The patch of target covered by the binder was part helix and part strand, with loops alongside. It offered leucine and tyrosine side chains for hydrophobic contact, and lysines and glutamates for charge pairing. The target was an A-kinase anchor protein 7-like phosphoesterase domain-containing protein from Eubacteriales, possibly just one domain of it, and the binder was a 72-residue minibinder that met it with two helices.

Target sequence: MKYYLVAMFDDNSYEYVEGLQKSINRKYKLSNNNTLPKPHIILDVIVDPDLDKFEEIVEKILRPYKKFKVELNGLSYIDQNNKNFNFKIENKGYIIRIARNINSTLKLSGFNVKEIEDQWNLHVPLANNNLASKTQNSKEYTATIDKIKTLTPYTLAKIDRFELWKSINNKKKTVVQTFSLRDC

Starting binder: GEDDEAAAAADDEEEEELERRHRRRLRASLRAAEKLLEEAERRAKKGGDEDDEELAEILRFIISYFRRQLSN

A model of the two together, with the target as the first chain:
Amino acid sequence: MKYYLVAMFDDNSYEYVEGLQKSINRKYKLSNNNTLPKPHIILDVIVDPDLDKFEEIVEKILRPYKKFKVELNGLSYIDQNNKNFNFKIENKGYIIRIARNINSTLKLSGFNVKEIEDQWNLHVPLANNNLASKTQNSKEYTATIDKIKTLTPYTLAKIDRFELWKSINNKKKTVVQTFSLRDC
Amino acid sequence: GEDDEAAAAADDEEEEELERRHRRRLRASLRAAEKLLEEAERRAKKGGDEDDEELAEILRFIISYFRRQLSN
């Protein structure tokens, strides 16, 4: 059973990411019937974790941290075959330090942590374009991506919590644990 | 424990410095988005192109968000 440790945005940043996603998808017809979970940043994938031990480790690592900001800097895609779109997260500051610390500590503690392709290229999934790739020519798809990239200038977004998600099946996720960060 | 708390306090101060630098960059991004909006609106008026008006709508959303971020 795969579990996903994710960083989550505060309400204001979530509204931005979701709002922009909706506007772009409507304008450029990039997704059809696409159901994505709330905007999130995947940090780790863990197979069959000891949930009590996992919670203890992650809570201890996160305890000294307050809510913090990440840099959203443009669009990218990871899966060339599926043409998935993502917001790029700059790999610096608290997010990368926390991510590396949790990943290393889980591995040293004996958790079955799966290797993630481009582990430290953090991003926010925006769209799964399976249907878009079938209905658009490669040239038109590339031109659409270029236009979208000009619409997502640099900004900041705020992380207010981490969550552990349980994958029940390919399209369902259940929040199993929540690790809220403090205001101050 | 005490070393961990001191490191966290130093990280908090570093985060605040980072935020101040990024506010300047955010202002620059806002100005760039506003310029793009002016251009899109001019093209939409000139040609009446639906694509330019839709682009302008997306830019207005982005600008509204950036202004909220800066007003805190």

All structures and binding changes here were computed, not measured, with each outcome coming from how a structure prediction model scored the interface. Each design was a single edit to the best binder so far, called the parent.

The first design, A7I, left the modelled interface about as good as before. Neither alanine nor isoleucine made steady contact with the target from this spot early in the first helix, so the extra hydrophobic bulk apparently had nothing to rest against. The starting binder remained the parent.

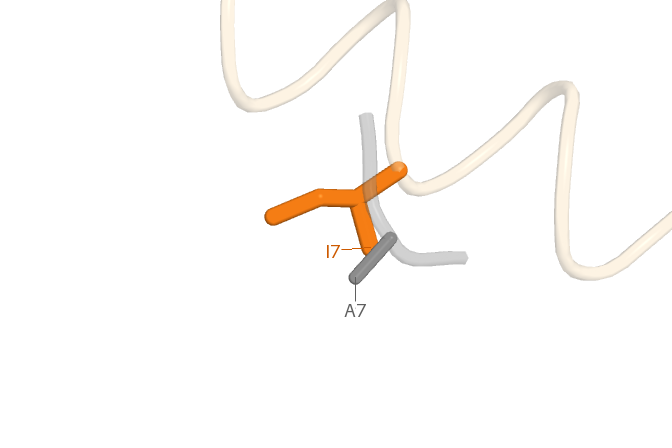
A7I, with no target residue near enough to draw; close-ups show the old side chain in gray, the new in orange and target residues in blue. In every panel, a dashed line is a polar contact in that particular model; a bond that most other predictions lack is treated as absent in the text.

Y65H, in the second helix, was predicted to bind much more tightly. Histidine lay against the target's Y16, just as tyrosine had. Elsewhere, the binder's R25 gained a salt bridge to the target's E90, and its L26 settled against Y154 and L156, while D11 and D12 lost their salt bridges. The smaller ring may have let the two helices seat differently. This design became the parent.

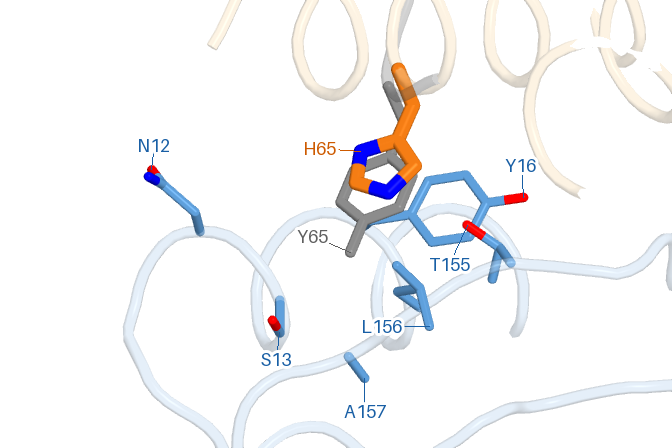
Y65H, with the target's Y16, N12 and T155 to A157.

With E54Q, the modelled interface deteriorated sharply. This second-helix glutamate had formed a salt bridge with the target's K27. Glutamine still touched that lysine and hydrogen-bonded to the backbone of S23, but the binder shifted on the target. Since the two side chains are nearly the same shape, the missing charge was the likely cause.

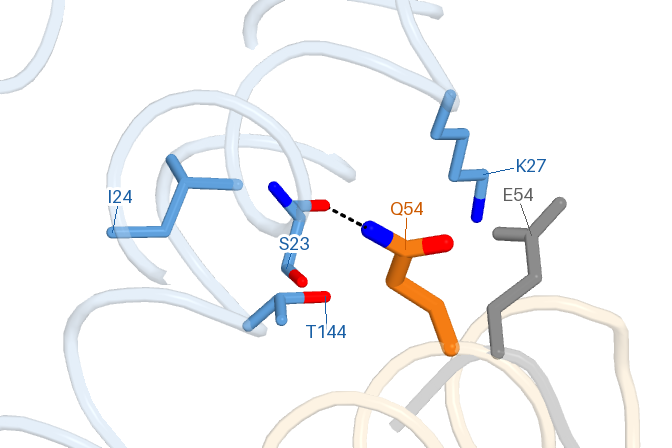
E54Q, with the target's S23, I24, K27 and T144.

F61H was also far inferior by the score. Phenylalanine had rested on Y16, G19 and L20 of a target helix. Histidine kept those neighbors and even added a hydrogen bond to the Y16 backbone. Glycine leaves room on a helix surface for a flat ring, and this largely nonpolar spot probably suited phenylalanine better than a polar ring that is costly to take out of water.

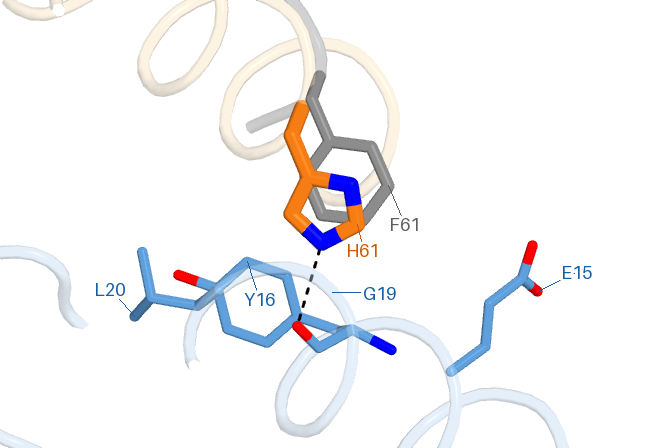
F61H, with the target's E15, Y16, G19 and L20.

D51S was predicted to bind more weakly. Like nearby E54, the aspartate had paired with the target's K27, whereas serine only grazed T144 and K147. The binder's I58 also lost contact with the target's L151. The result suggested that K27 was best met by acidic side chains at both binder positions.

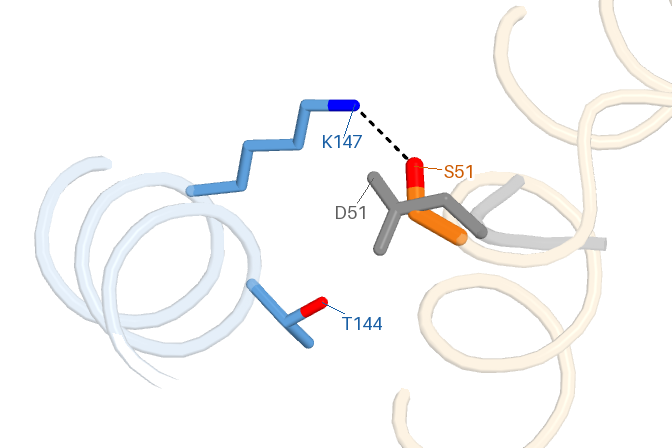
D51S, with the target's T144 and K147.

For L26R, in the first helix, the score marked a large step down. Leucine had lain across the target's Y154, T155 and L156. Arginine kept Y154 and T155 but lost L156, and the binder moved, pulling its L55 and I58 off the target's L151. A long, charged side chain was presumably a poor substitute for a compact hydrophobic one here.

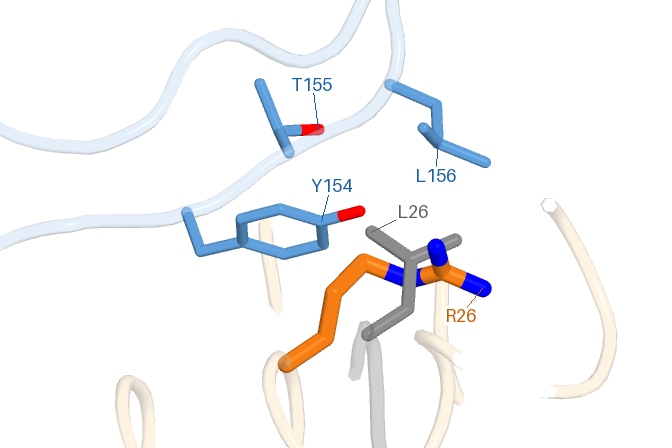
L26R, with the target's Y154, T155 and L156.

The modelled interface deteriorated with E14T. The glutamate, in the first helix, had made a salt bridge with the target's R97, while the short, neutral threonine found no steady partner and the binder repositioned. Losing the charge pair may explain this, although threonine is also less comfortable in a helix.

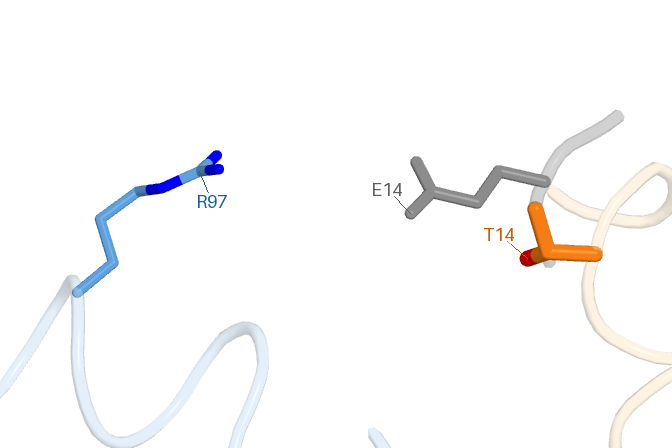
E14T, with the target's R97.

E54Y was inferior to the parent by the score. Tyrosine reached the target's I24, K27, Y28 and T144 and hydrogen-bonded to the I24 backbone, but it could not form the salt bridge, and the binder again shifted. The broader contact may have repaid part of that loss, since the drop was smaller than with glutamine.

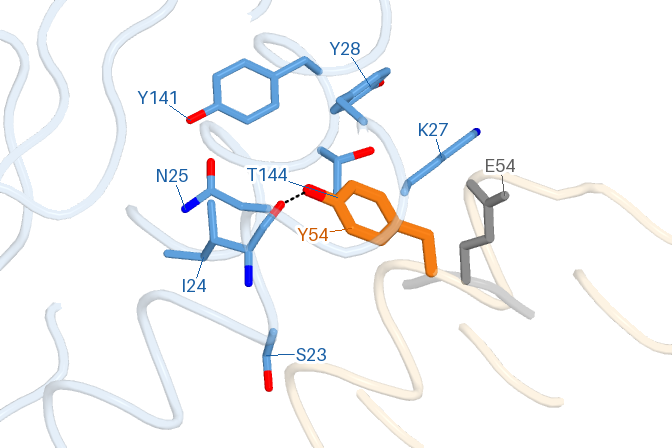
E54Y, with the target's I24, K27, Y28 and T144.

D4E, near the binder's N-terminus, was predicted to bind far more weakly. Neither acid made steady contact with the target. Farther along the helix, the binder's L26 came away from T155 and L156, but the contacts did not explain how so mild an edit could have that effect.

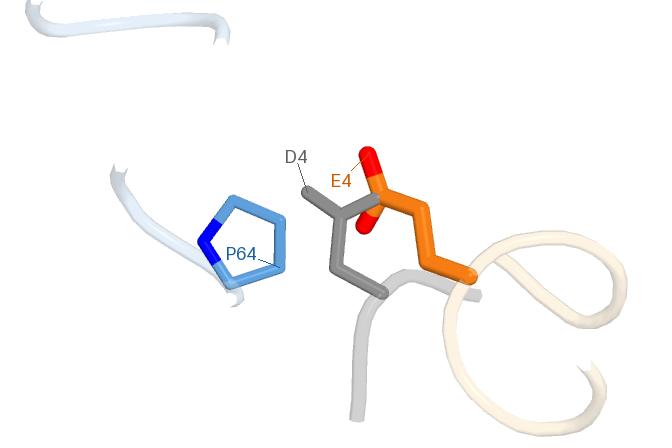
D4E, with the target's P64.

E54A made the modelled interface deteriorate badly. Alanine still touched the target's K27 but had no charge to offer it, and the binder changed position. Glutamine, tyrosine and alanine differ widely in size, yet all fell short of glutamate, which pointed to the salt bridge as the feature that mattered.

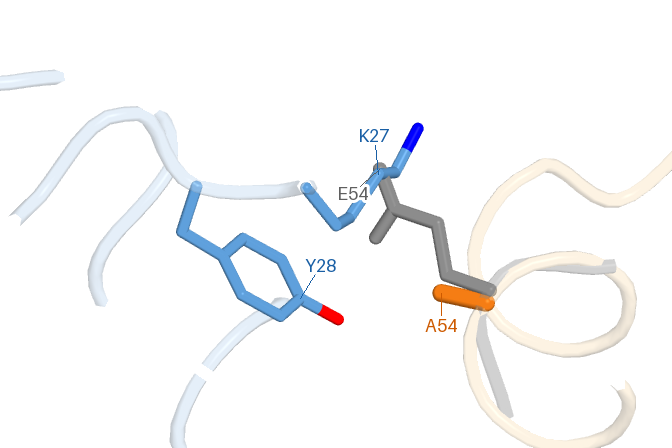
E54A, with the target's K27 and Y28.

By the score, S29A was greatly inferior. From the first helix, the serine hydroxyl had hydrogen-bonded to the backbone of the target's Y154. Alanine, which lacks that hydroxyl, only brushed T152 and Y154. The binder slid and its L26 lost T155 and L156, so the small polar link may have held this stretch of helix in register.

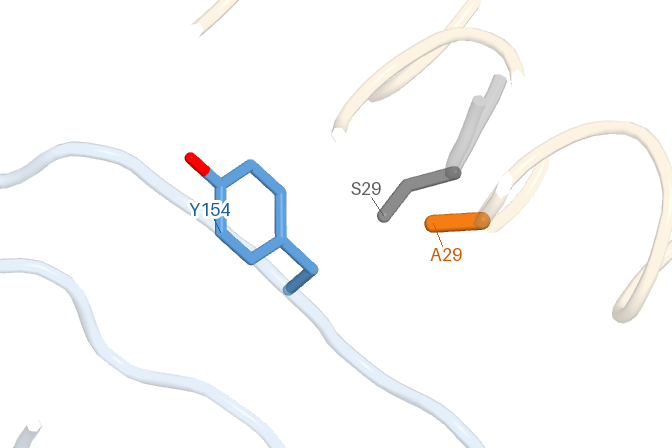
S29A, with the target's Y154.

Predicted binding weakened with D12A. In the parent, this first-helix aspartate had no steady target contact, and alanine made only a glancing one with the target's Y94. The binder moved and its L26 again left T155 and L156, but nothing at the edited position clearly accounted for it.

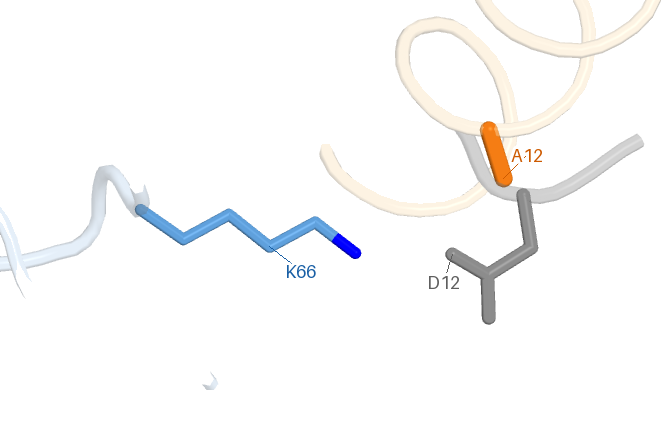
D12A, with the target's K66.

The charge reversal R25E was predicted to bind much more weakly. From the first helix, arginine had formed salt bridges with the target's E71 and E90 while leaning on Y154. Glutamate kept only the Y154 contact. It put negative charge near the target's acids, which probably outweighed any relief from no longer having an arginine close to the target's K92.

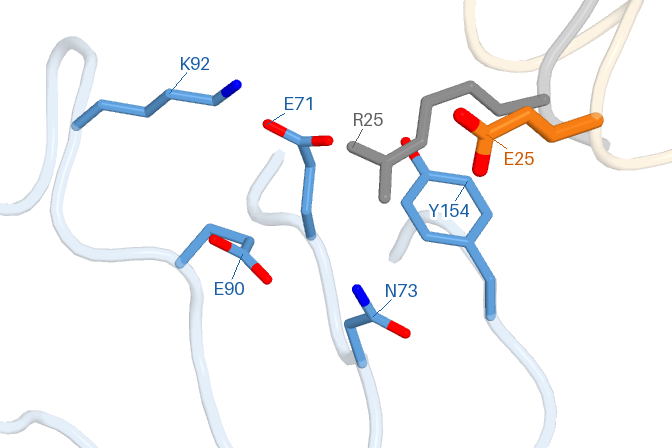
R25E, with the target's E71, E90, K92 and Y154.

R21T, one helical turn away, caused the modelled interface to deteriorate. Arginine had sat near the target's K92, a seemingly unfavorable meeting of like charges, and threonine made no steady contact. However, the binder's R25 lost its salt bridge to E90. R21 may have helped position that neighbor, or simply supported the helix better than threonine did.

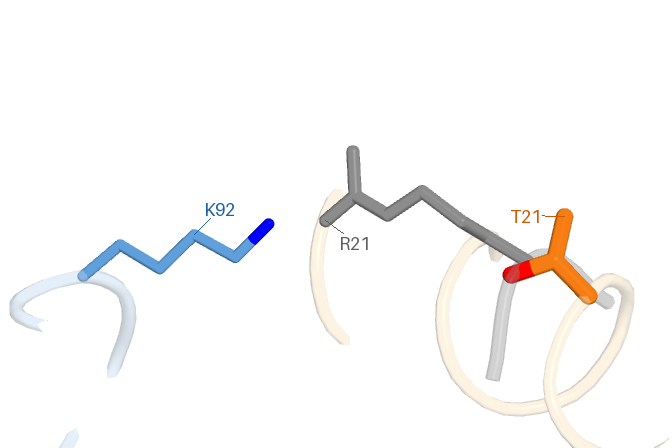
R21T, with the target's K92.

F66L, in the second helix, proved far superior by the score. Phenylalanine had touched the target's P153, Y154 and T155, whereas leucine touched only T155. Meanwhile, the binder's Q69 gained contact with the target's L156. The smaller side chain may have allowed the end of the helix to fit more snugly against the strand. This design, which retained Y65H, became the parent.

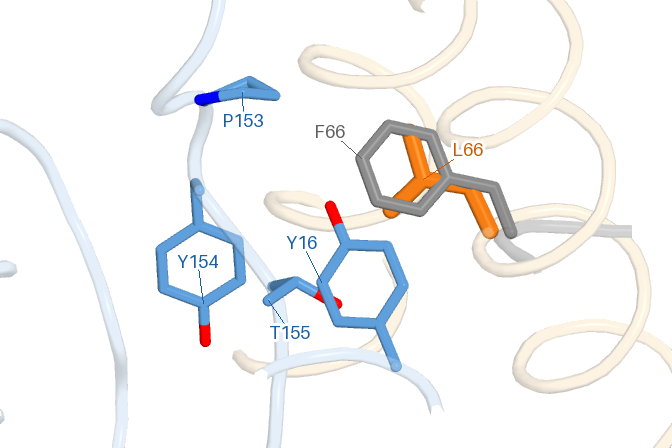
F66L, with the target's Y16 and P153 to T155.

L36Y left predicted binding essentially unchanged. Leucine, in the first helix, had only skimmed the target's T150. Tyrosine made fuller contact with it, and the binder's D51 gained a salt bridge to the target's K147. These additions at the rim of the site apparently counted for little, and the edit was not kept.

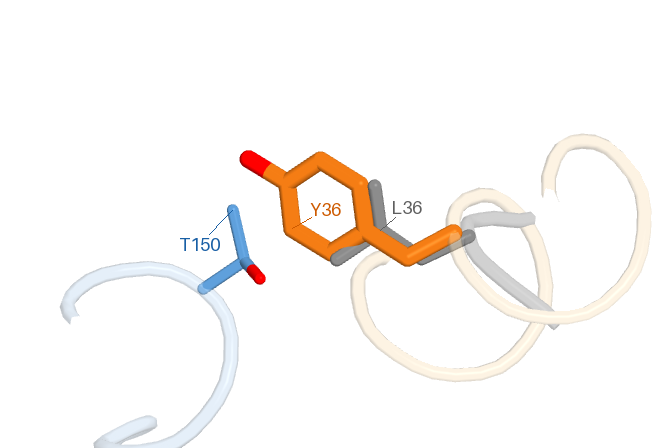
L36Y, with the target's T150.

The best design overall carried Y65H and F66L. It was predicted to bind much more tightly than the starting binder, and its interface was modelled with confidence.

Final binder: GEDDEAAAAADDEEEEELERRHRRRLRASLRAAEKLLEEAERRAKKGGDEDDEELAEILRFIISHLRRQLSN

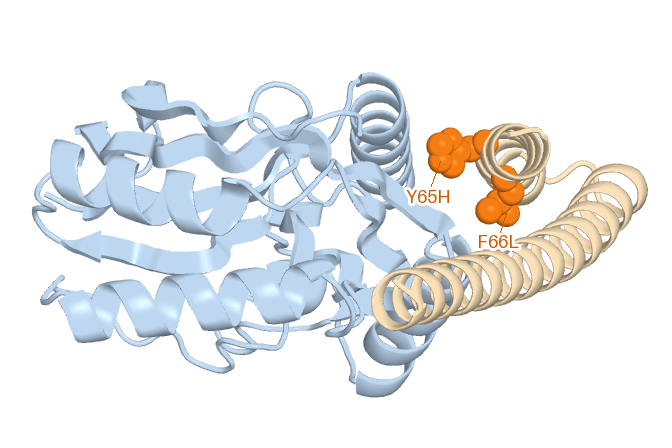
The final complex, with the target in pale blue, the binder in pale orange and the side chains from Y65H and F66L as orange spheres.

For this target, the predictions favored a hydrophobic center with well-matched charges around it. The center wanted a nonpolar ring at binder position 61, over the target's Y16, G19 and L20, and leucine at 26, across Y154 to L156. The binder's L55, I58, L59 and I62 gathered around the target's L151, although no edit tested them. Moderate size was preferred at 65 and 66, where histidine and leucine outscored larger aromatics, and Q69 added hydrogen bonds to the target's T155 and L156 in the final model.

Around that center, the predictions favored acids at binder positions 51 and 54 for the target's K27, arginine at 25 for its E71 and E90, and serine at 29 for its Y154 backbone. Keeping the binder's R21 and E14 was also preferred, though E14 had no steady contact in the final model. The edits to avoid were those that removed or reversed the paired charges, dropped the serine hydroxyl, or put polar groups at 26 or 61. Extra contact alone did not ensure a better score, and positions with no steady contact, such as the binder's 4 and 12, were not always free to change.